# Changes to a nanobody directed at ribonuclease P protein

The target is the ribonuclease P protein component from Bacteria candidate phyla.

Target sequence: MSFKKKPPTSPDVNRAIKRGVKHGNNCFAVFAVPCSDTNSLKPRLFTATISKKFIKKSVDRNLLKRRVRGIFAKNSALFEGKDVVVMARSGSSGLKTFKETEETLLSLFKLYGKTK

Starting nanobody binder, numbered sequentially along its chain: QVQLQESGGGLVQAGGSLRLSCAASGSISSFYYVGWYRQAPGKQRELVAVIVGRSPNYADSVKGRFTISRDNAKNTVYLQMDSLRPEDTAVYYCNAELYSSSSTEYWGQGTQVTVSS

In silico complex, binder last:
Amino acid sequence: MSFKKKPPTSPDVNRAIKRGVKHGNNCFAVFAVPCSDTNSLKPRLFTATISKKFIKKSVDRNLLKRRVRGIFAKNSALFEGKDVVVMARSGSSGLKTFKETEETLLSLFKLYGKTK
Amino acid sequence: QVQLQESGGGLVQAGGSLRLSCAASGSISSFYYVGWYRQAPGKQRELVAVIVGRSPNYADSVKGRFTISRDNAKNTVYLQMDSLRPEDTAVYYCNAELYSSSSTEYWGQGTQVTVSS
């Protein structure tokens, strides 16, 4: 038996989708909910499966997931103590560069910023 | 060095419209990030709208009524506010970051928007 890094559990993903604060645009939907582990302030990112309907090639879906993870890591302070789900929507097929992806996703992430 | 100046606030009846402007003074050519915040008396300052590069997004309370846009030639960002409600009454502030790094941000002094019922 091998021990592998487990994917995010479906209960944590489902809880964020059902109970989390949602913001979305044509490219992404973002959900954020307080982390289920009340002893941790570290934000956790769950990237949902990207539909083949939106992005046909697996290499392109994997590139988008990698970009989303990188953008989240750079901005994780916005989500202290939160479980975060990012789902791709149909407009994501039009995102060609890291910069386009970053601008689109960060504009949603900024809506989760604390009151200034 | 850089200063932000909001303009376009005022008194308007419910259902009316206003257009706010946020202009940078100094030698900068463009904003990376602009957020519009508002603060009603006795309340926390809340985010209303953002634009990052060319990508706008909005708080749920204003989505469909407010539109953020930018004019790069003028170093100005606009907030078009339509279908105004009394609960939109607040001082509106622009906040900008002029580089992709998170270390430098600027705030304007605010412009009052008052929506009468």

All structures are computed, and each outcome comes from comparing predicted interfaces rather than from measurement.

## Tyrosine 33 to glutamate, valine 50 to phenylalanine, tyrosine 58 to histidine

In the starting design, the first baseline, binder Tyr33 rests against target Lys110, Val50 meets target Ser107 and Lys110, and Tyr58 grazes target His23 and Leu111. With glutamate, phenylalanine and histidine installed, the mutant is predicted to be a far inferior binder. It has no reliable placement on the target, so its contacts are unknown. Phenylalanine may crowd the target helix, but no single change can be blamed. The baseline stands.

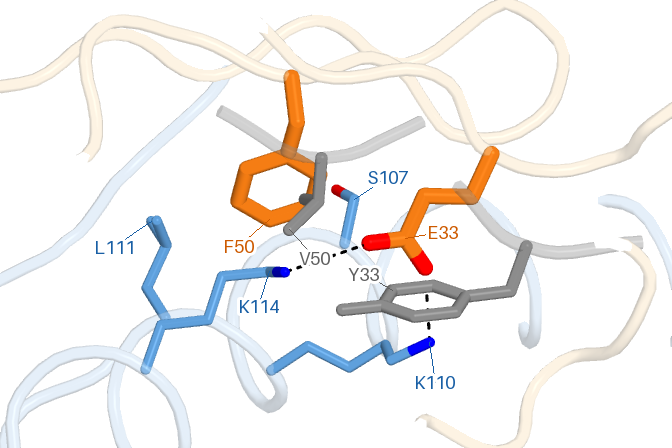
Valine 50 to phenylalanine and tyrosine 33 to glutamate, with old side chains gray, new ones orange, and target Ser107, Lys110, Leu111 and Lys114 blue. Here and below, any dashes link polar atoms that lie close in one sampled model; the discussion ignores those that don't recur across predictions.

## Threonine 104 to isoleucine

The binder's Thr104, in CDR3, makes no consistent contact with the target. Following the change to isoleucine, predicted affinity stays near the baseline's. Isoleucine finds no partner either, which probably explains why its greater hydrophobicity adds nothing. Threonine stays.

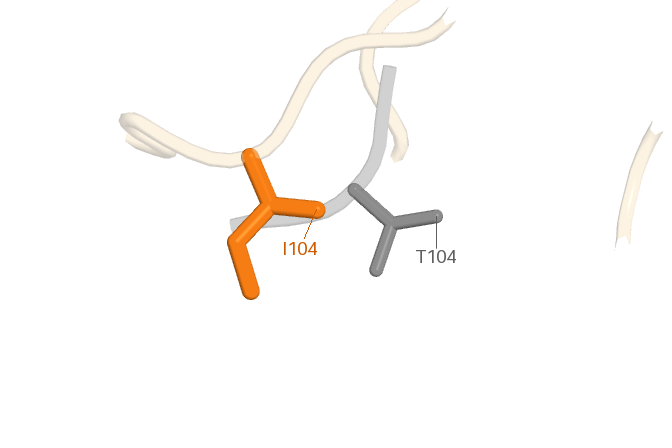
Threonine 104 to isoleucine, with no target residue near enough to draw.

## Asparagine 57 to alanine

Binder Asn57, in CDR2, hydrogen-bonds to target Ser107 and lies against Ser107, Leu108 and Leu111. If it becomes alanine, the binder is expected to bind far more strongly, and this mutant becomes the baseline. Ala57 keeps the same neighbors without the hydrogen bond, while binder Ser55 now bonds to target Ser107. A methyl group probably suits this leucine-lined spot better than a larger polar amide.

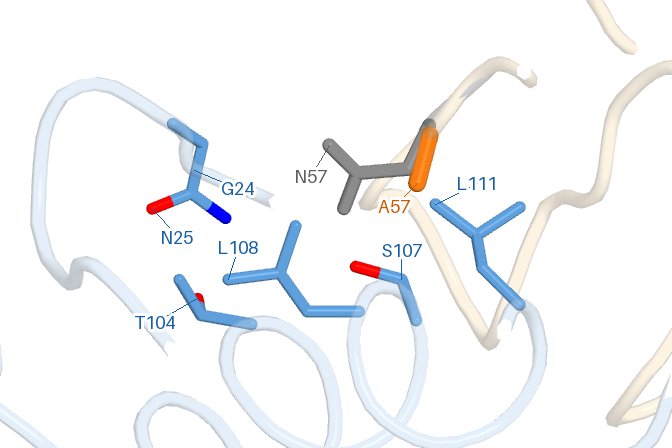
Asparagine 57 to alanine, with target Asn25, Thr104, Ser107, Leu108 and Leu111.

## Proline 56 to alanine

Binder Pro56, in CDR2, only brushes target Ser107. Should the binder carry alanine here, its affinity is predicted to fall. Ala56 makes the same marginal contact, so the contacts do not explain the loss. Proline restricts the backbone and may hold its neighbors in position. It is retained.

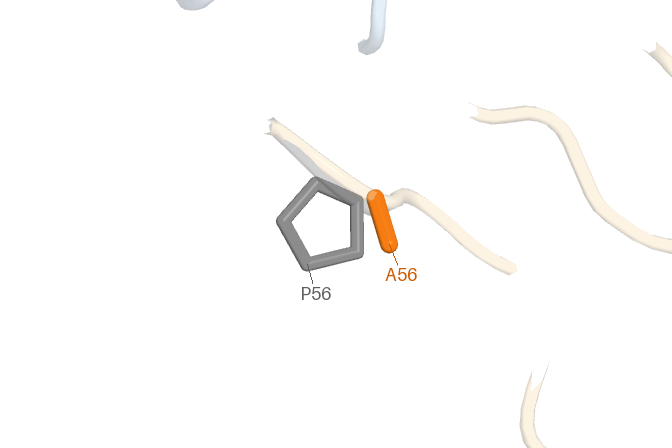
Proline 56 to alanine, with no target residue within drawing range.

## Tyrosine 32 to arginine

Binder Tyr32, in CDR1, hydrogen-bonds to target Glu102. For the change to arginine, predicted binding shows no clear shift in either direction. Arg32 merely grazes target Leu106 and forms no salt bridge with the glutamate. The lost hydrogen bond seems to contribute little, and the baseline is unchanged.

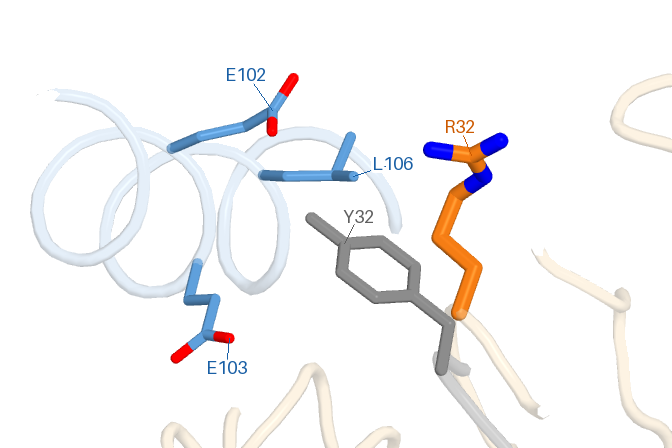
Tyrosine 32 to arginine, with target Glu102, Glu103 and Leu106.

## Valine 50 to threonine, serine 55 to lysine, alanine 57 to leucine

In the binder's CDR2, Val50 touches target Ser107 and Lys110, Ser55 meets target Glu103 and bonds to Ser107, and Ala57 faces target Ser107, Leu108 and Leu111. With threonine, lysine and leucine in their places, the mutant is predicted to be a much poorer binder, and it is discarded. No dependable binding arrangement emerges. Added bulk along the helix is a plausible cause, though this mutant cannot separate the three effects.

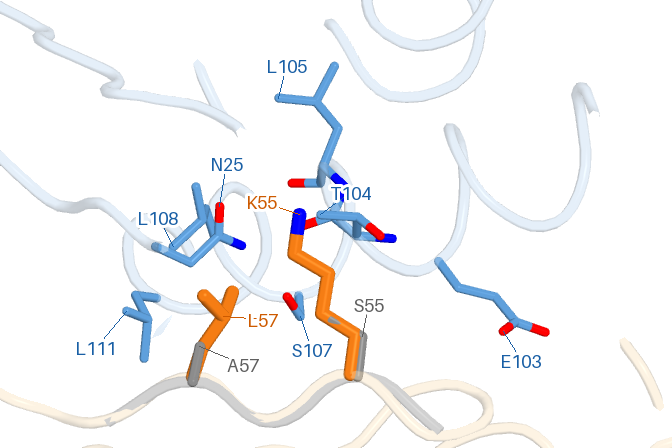
Alanine 57 to leucine and serine 55 to lysine, laid onto the baseline's pose, with target Glu103, Thr104, Ser107, Leu108 and Leu111.

## Tyrosine 33 to proline

Binder Tyr33, in CDR1, lies against target Lys110. Following the change to proline, computed affinity increases, and the mutant becomes the baseline. Pro33 still meets that lysine, while binder Ala57 loses contact with target Leu108. These contacts do not account for the gain. Proline may stiffen the loop while still offering a nonpolar surface to the lysine's hydrocarbon stem.

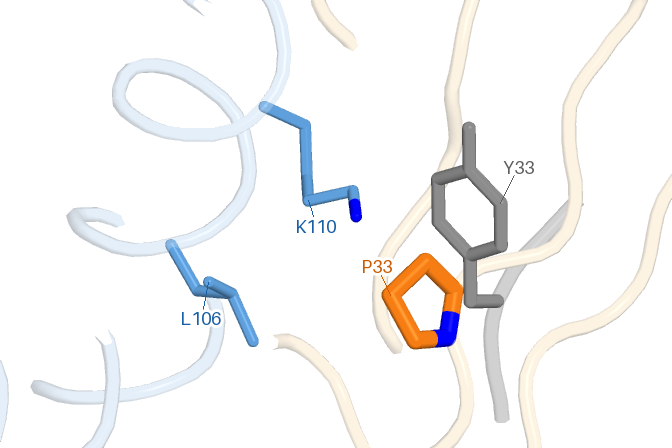
Tyrosine 33 to proline, with target Leu106 and Lys110.

## Glycine 53 to alanine, glutamate 97 to glycine, serine 100 to glycine

Binder Gly53, in CDR2, skims target Glu103. In CDR3, Glu97 forms a salt bridge with target Lys110, and Ser100 has no regular partner. If they become alanine, glycine and glycine, respectively, the binder is expected to bind far less strongly. Its position on the target becomes uncertain. Removing the charge pair is a likely contributor, but the new glycines could also loosen CDR3, and alanine could strain CDR2. None is kept.

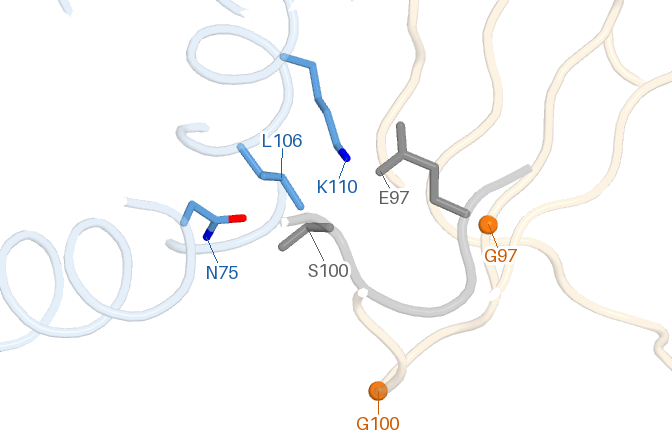
Glutamate 97 to glycine and serine 100 to glycine, with target Asn75, Leu106 and Lys110.

## Alanine 57 to leucine

Binder Ala57 now sits against target Ser107 and Leu111. Should the binder carry leucine here, its affinity is predicted to fall steeply. No trustworthy complex results, suggesting that the site is too tight for leucine despite its hydrophobic character. This change could also have sufficed to spoil the earlier triple mutant that contained it. Alanine stays.

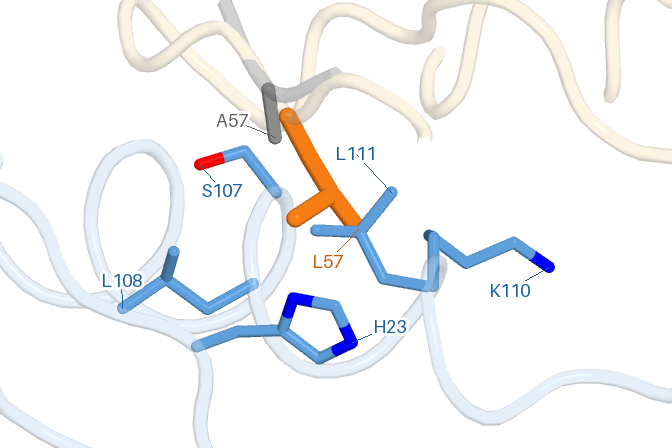
Alanine 57 to leucine, laid onto the baseline's pose, with target His23, Ser107, Leu108, Lys110 and Leu111.

## Valine 52 to isoleucine

Binder Val52, in CDR2, nestles among target Glu103, Leu106 and Ser107. For the change to isoleucine, the predicted direction of binding is downward. Ile52 keeps those neighbors, binder Phe31 gains contact with target Glu103, and binder Ser55 switches its hydrogen bond from target Ser107 to Thr104. The extra carbon may nudge the binder into a poorer fit. Valine is retained.

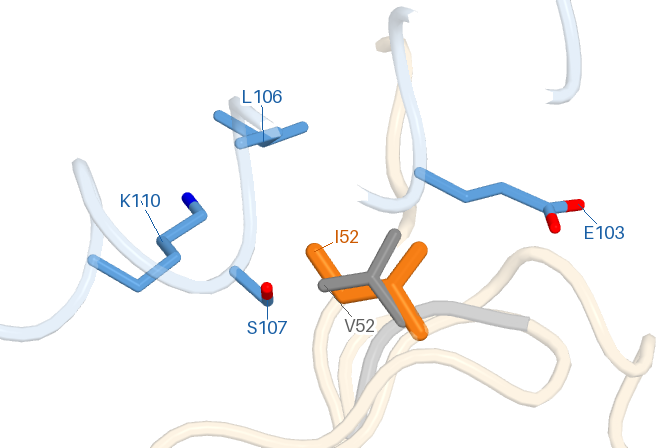
Valine 52 to isoleucine, with target Glu103, Leu106, Ser107 and Lys110.

## Phenylalanine 31 to tryptophan

Binder Phe31, in CDR1, has no lasting target contact in the baseline. With tryptophan installed, the mutant is predicted to be a roughly equivalent binder. The larger ring also fails to settle against the target, so it probably buries little extra surface. The change is not adopted.

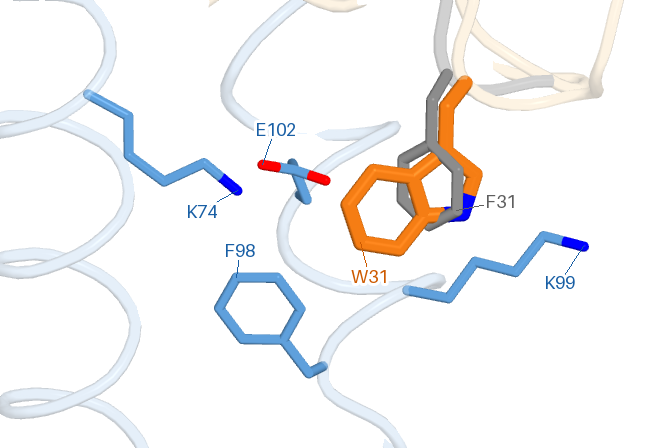
Phenylalanine 31 to tryptophan, with target Lys74, Phe98, Lys99 and Glu102.

## Tyrosine 32 to arginine, alanine 57 to glycine, tyrosine 58 to serine

In this baseline, binder Tyr32 has no consistent target contact, Ala57 meets target Ser107 and Leu111, and Tyr58 brushes target Leu111. Following the changes to arginine, glycine and serine, modelled affinity increases, and all three enter the baseline.

Arg32 has no regular partner, Gly57 only skims target Ser107 and Leu111, and Ser58 grazes target His23 and Leu111. Binder Ser55 no longer rests on target Glu103. These lighter contacts do not explain the improvement. Smaller CDR2 residues may ease the fit, and arginine alone made little difference earlier, but the credit belongs to the combination.

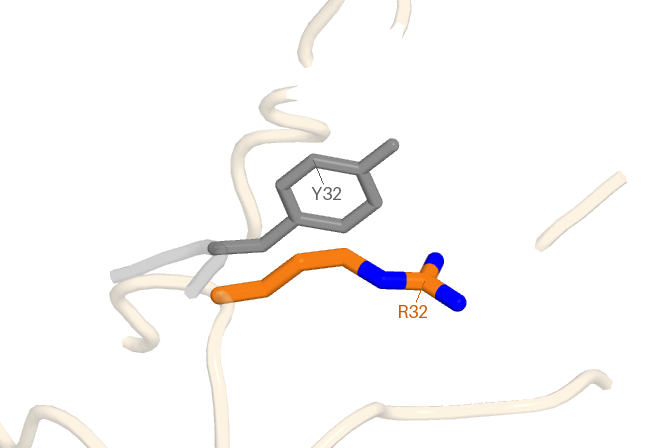
Tyrosine 32 to arginine, with no target residue close enough to show.

## Phenylalanine 31 to tyrosine

Binder Phe31 still lacks a stable target contact. If it becomes tyrosine, the binder is expected to bind about as strongly. The added hydroxyl finds no steady partner, which, like the tryptophan result, suggests a peripheral position. Phenylalanine stays.

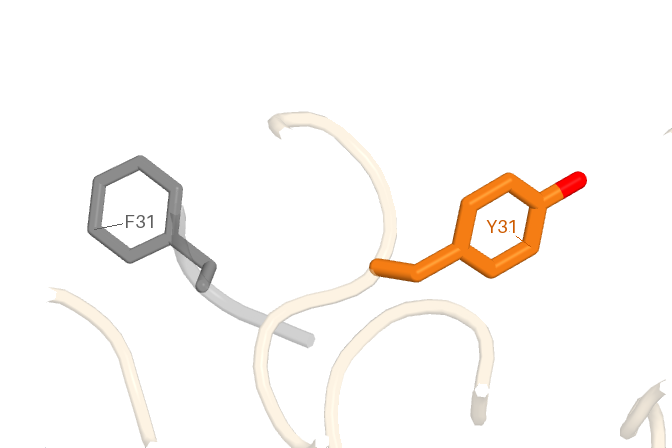
Phenylalanine 31 to tyrosine, with the baseline laid onto the new pose and no target residue near enough to draw.

## Serine 55 to asparagine

Binder Ser55 hydrogen-bonds to target Ser107. Should the binder carry asparagine here, its predicted affinity holds roughly steady. Asn55 lies against target Glu103 and Thr104 and bonds to the latter, while binder Val50 gains contact with target Leu111. One hydrogen bond apparently substitutes for another, and the baseline stands.

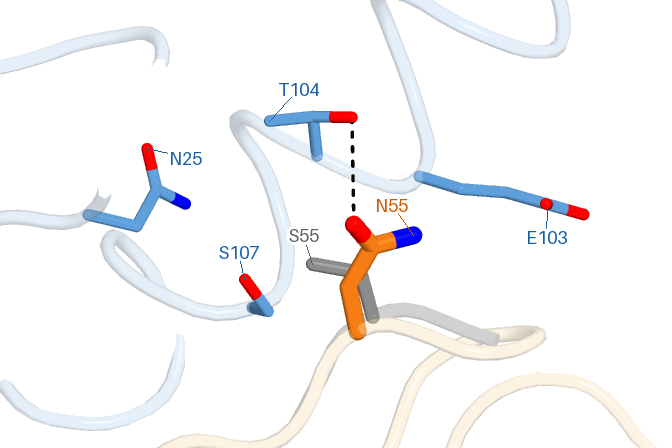
Serine 55 to asparagine, with target Asn25, Glu103, Thr104 and Ser107.

## Tyrosine 99 to asparagine

Binder Tyr99, in CDR3, does not consistently reach the target. For the change to asparagine, computed binding moves neither clearly up nor down. Asn99 is similarly unengaged, so the ring appears dispensable for binding. The change is not carried forward.

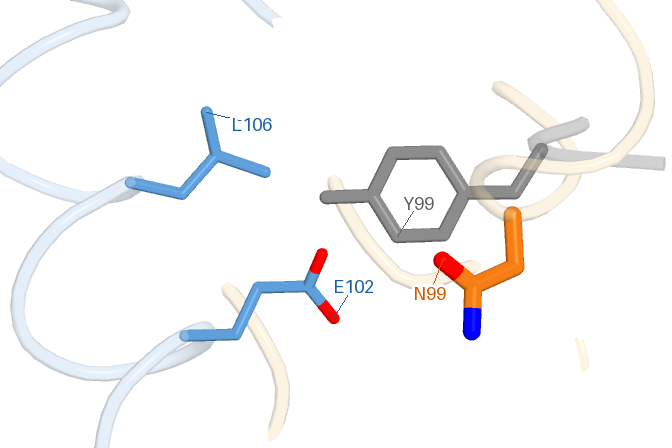
Tyrosine 99 to asparagine, with target Glu102 and Leu106.

## Glycine 57 to arginine

Binder Gly57 lightly touches target Ser107 and Leu111. With arginine installed, the mutant is predicted to be a far weaker binder. It cannot be placed reliably on the target. As with leucine, lack of room is the likely cause, perhaps compounded by a charge beside the target's leucines. Glycine stays.

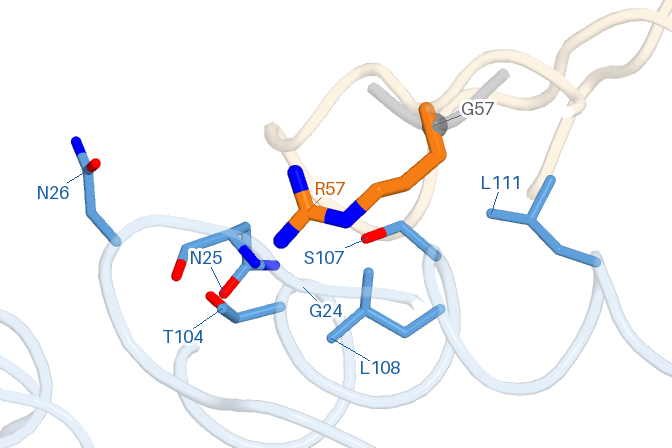
Glycine 57 to arginine, laid onto the baseline's pose, with target Asn25, Thr104, Ser107, Leu108 and Leu111.

## Valine 52 to threonine

Binder Val52 still contacts target Glu103, Leu106 and Ser107. Following the change to threonine, predicted affinity decreases relative to the baseline. Thr52 rests against target Glu103 and Leu106 and hydrogen-bonds to Ser107, partly through backbone atoms. Binder Ser55 trades its bond to that serine for a backbone one, and framework Leu47 loses both its packing and its backbone bond with target Lys114.

Threonine resembles valine in shape, so the new bonds may fail to repay the cost of burying a hydroxyl and losing the framework contact. Valine is kept.

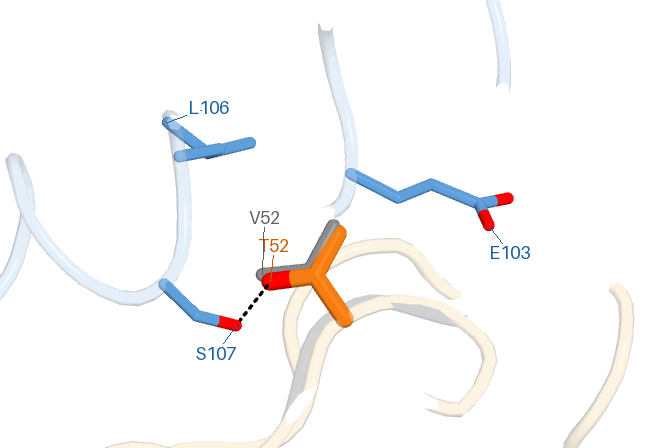
Valine 52 to threonine, with target Glu103, Leu106 and Ser107.

## Phenylalanine 31 to aspartate, serine 55 to leucine, glutamate 97 to glutamine

Binder Phe31 has no regular partner, Ser55 bonds to target Ser107, and Glu97 forms salt bridges with target Lys110 and Lys116. If they become aspartate, leucine and glutamine, the binder is expected to bind much less strongly. No convincing complex emerges. Leucine's side chain cannot hydrogen-bond and glutamine cannot form a salt bridge, so either could matter, but none of the changes is isolated. The baseline stands.

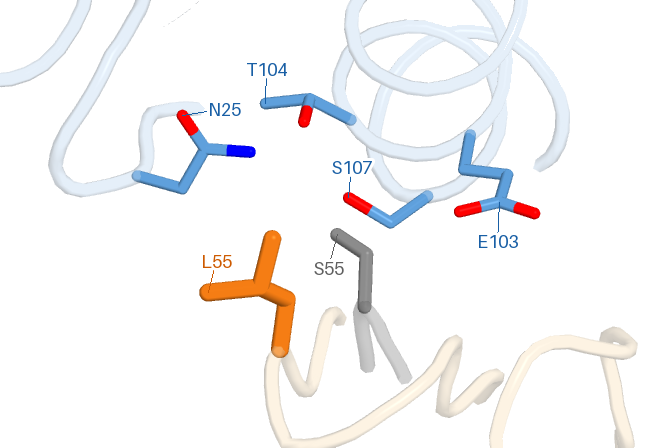
Serine 55 to leucine, with target Asn25, Glu103, Thor104 and Ser107.

## The resulting design

The best design carries tyrosine 32 to arginine, tyrosine 33 to proline, asparagine 57 to glycine and tyrosine 58 to serine. It is predicted to bind far better than the start, and its interface is modelled with confidence.

Final sequence: QVQLQESGGGLVQAGGSLRLSCAASGSISSFRPVGWYRQAPGKQRELVAVIVGRSPGSADSVKGRFTISRDNAKNTVYLQMDSLRPEDTAVYYCNAELYSSSSTEYWGQGTQVTVSS

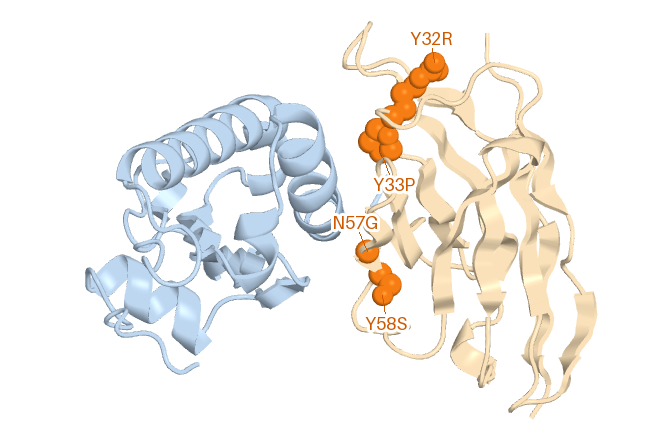
The whole final complex, with the target pale blue, the binder pale orange, and side chains that differ from the start as orange spheres.

## What this target wants from a binder

The predictions favor a compact binder surface against the target helix from Glu103 to Leu111. Binder Pro33, Val50 and Val52 supply the nonpolar packing, with proline preferred to tyrosine at 33 and valine to isoleucine or threonine at 52. Binder position 57 favors a very small residue, alanine or glycine, while 55 accepts a small hydrogen-bonding one, serine or asparagine.

The modelled interface also engages the target's lysines and tail. Binder Glu97 pairs with target Lys110 and Lys116, and binder Glu105 with target Lys116, which argues for keeping both acidic, although neither is changed alone. Framework Arg45 and Leu47 make backbone bonds to target Lys116 and Lys114, respectively, and binder Tyr37 and Trp107 lie against target Lys116.

The predictions argue against bulk at binder position 57, against exchanging Pro56 for alanine and, less certainly, against removing the charge of Glu97. The single changes tried at binder positions 31, 32, 99 and 104 make little predicted difference.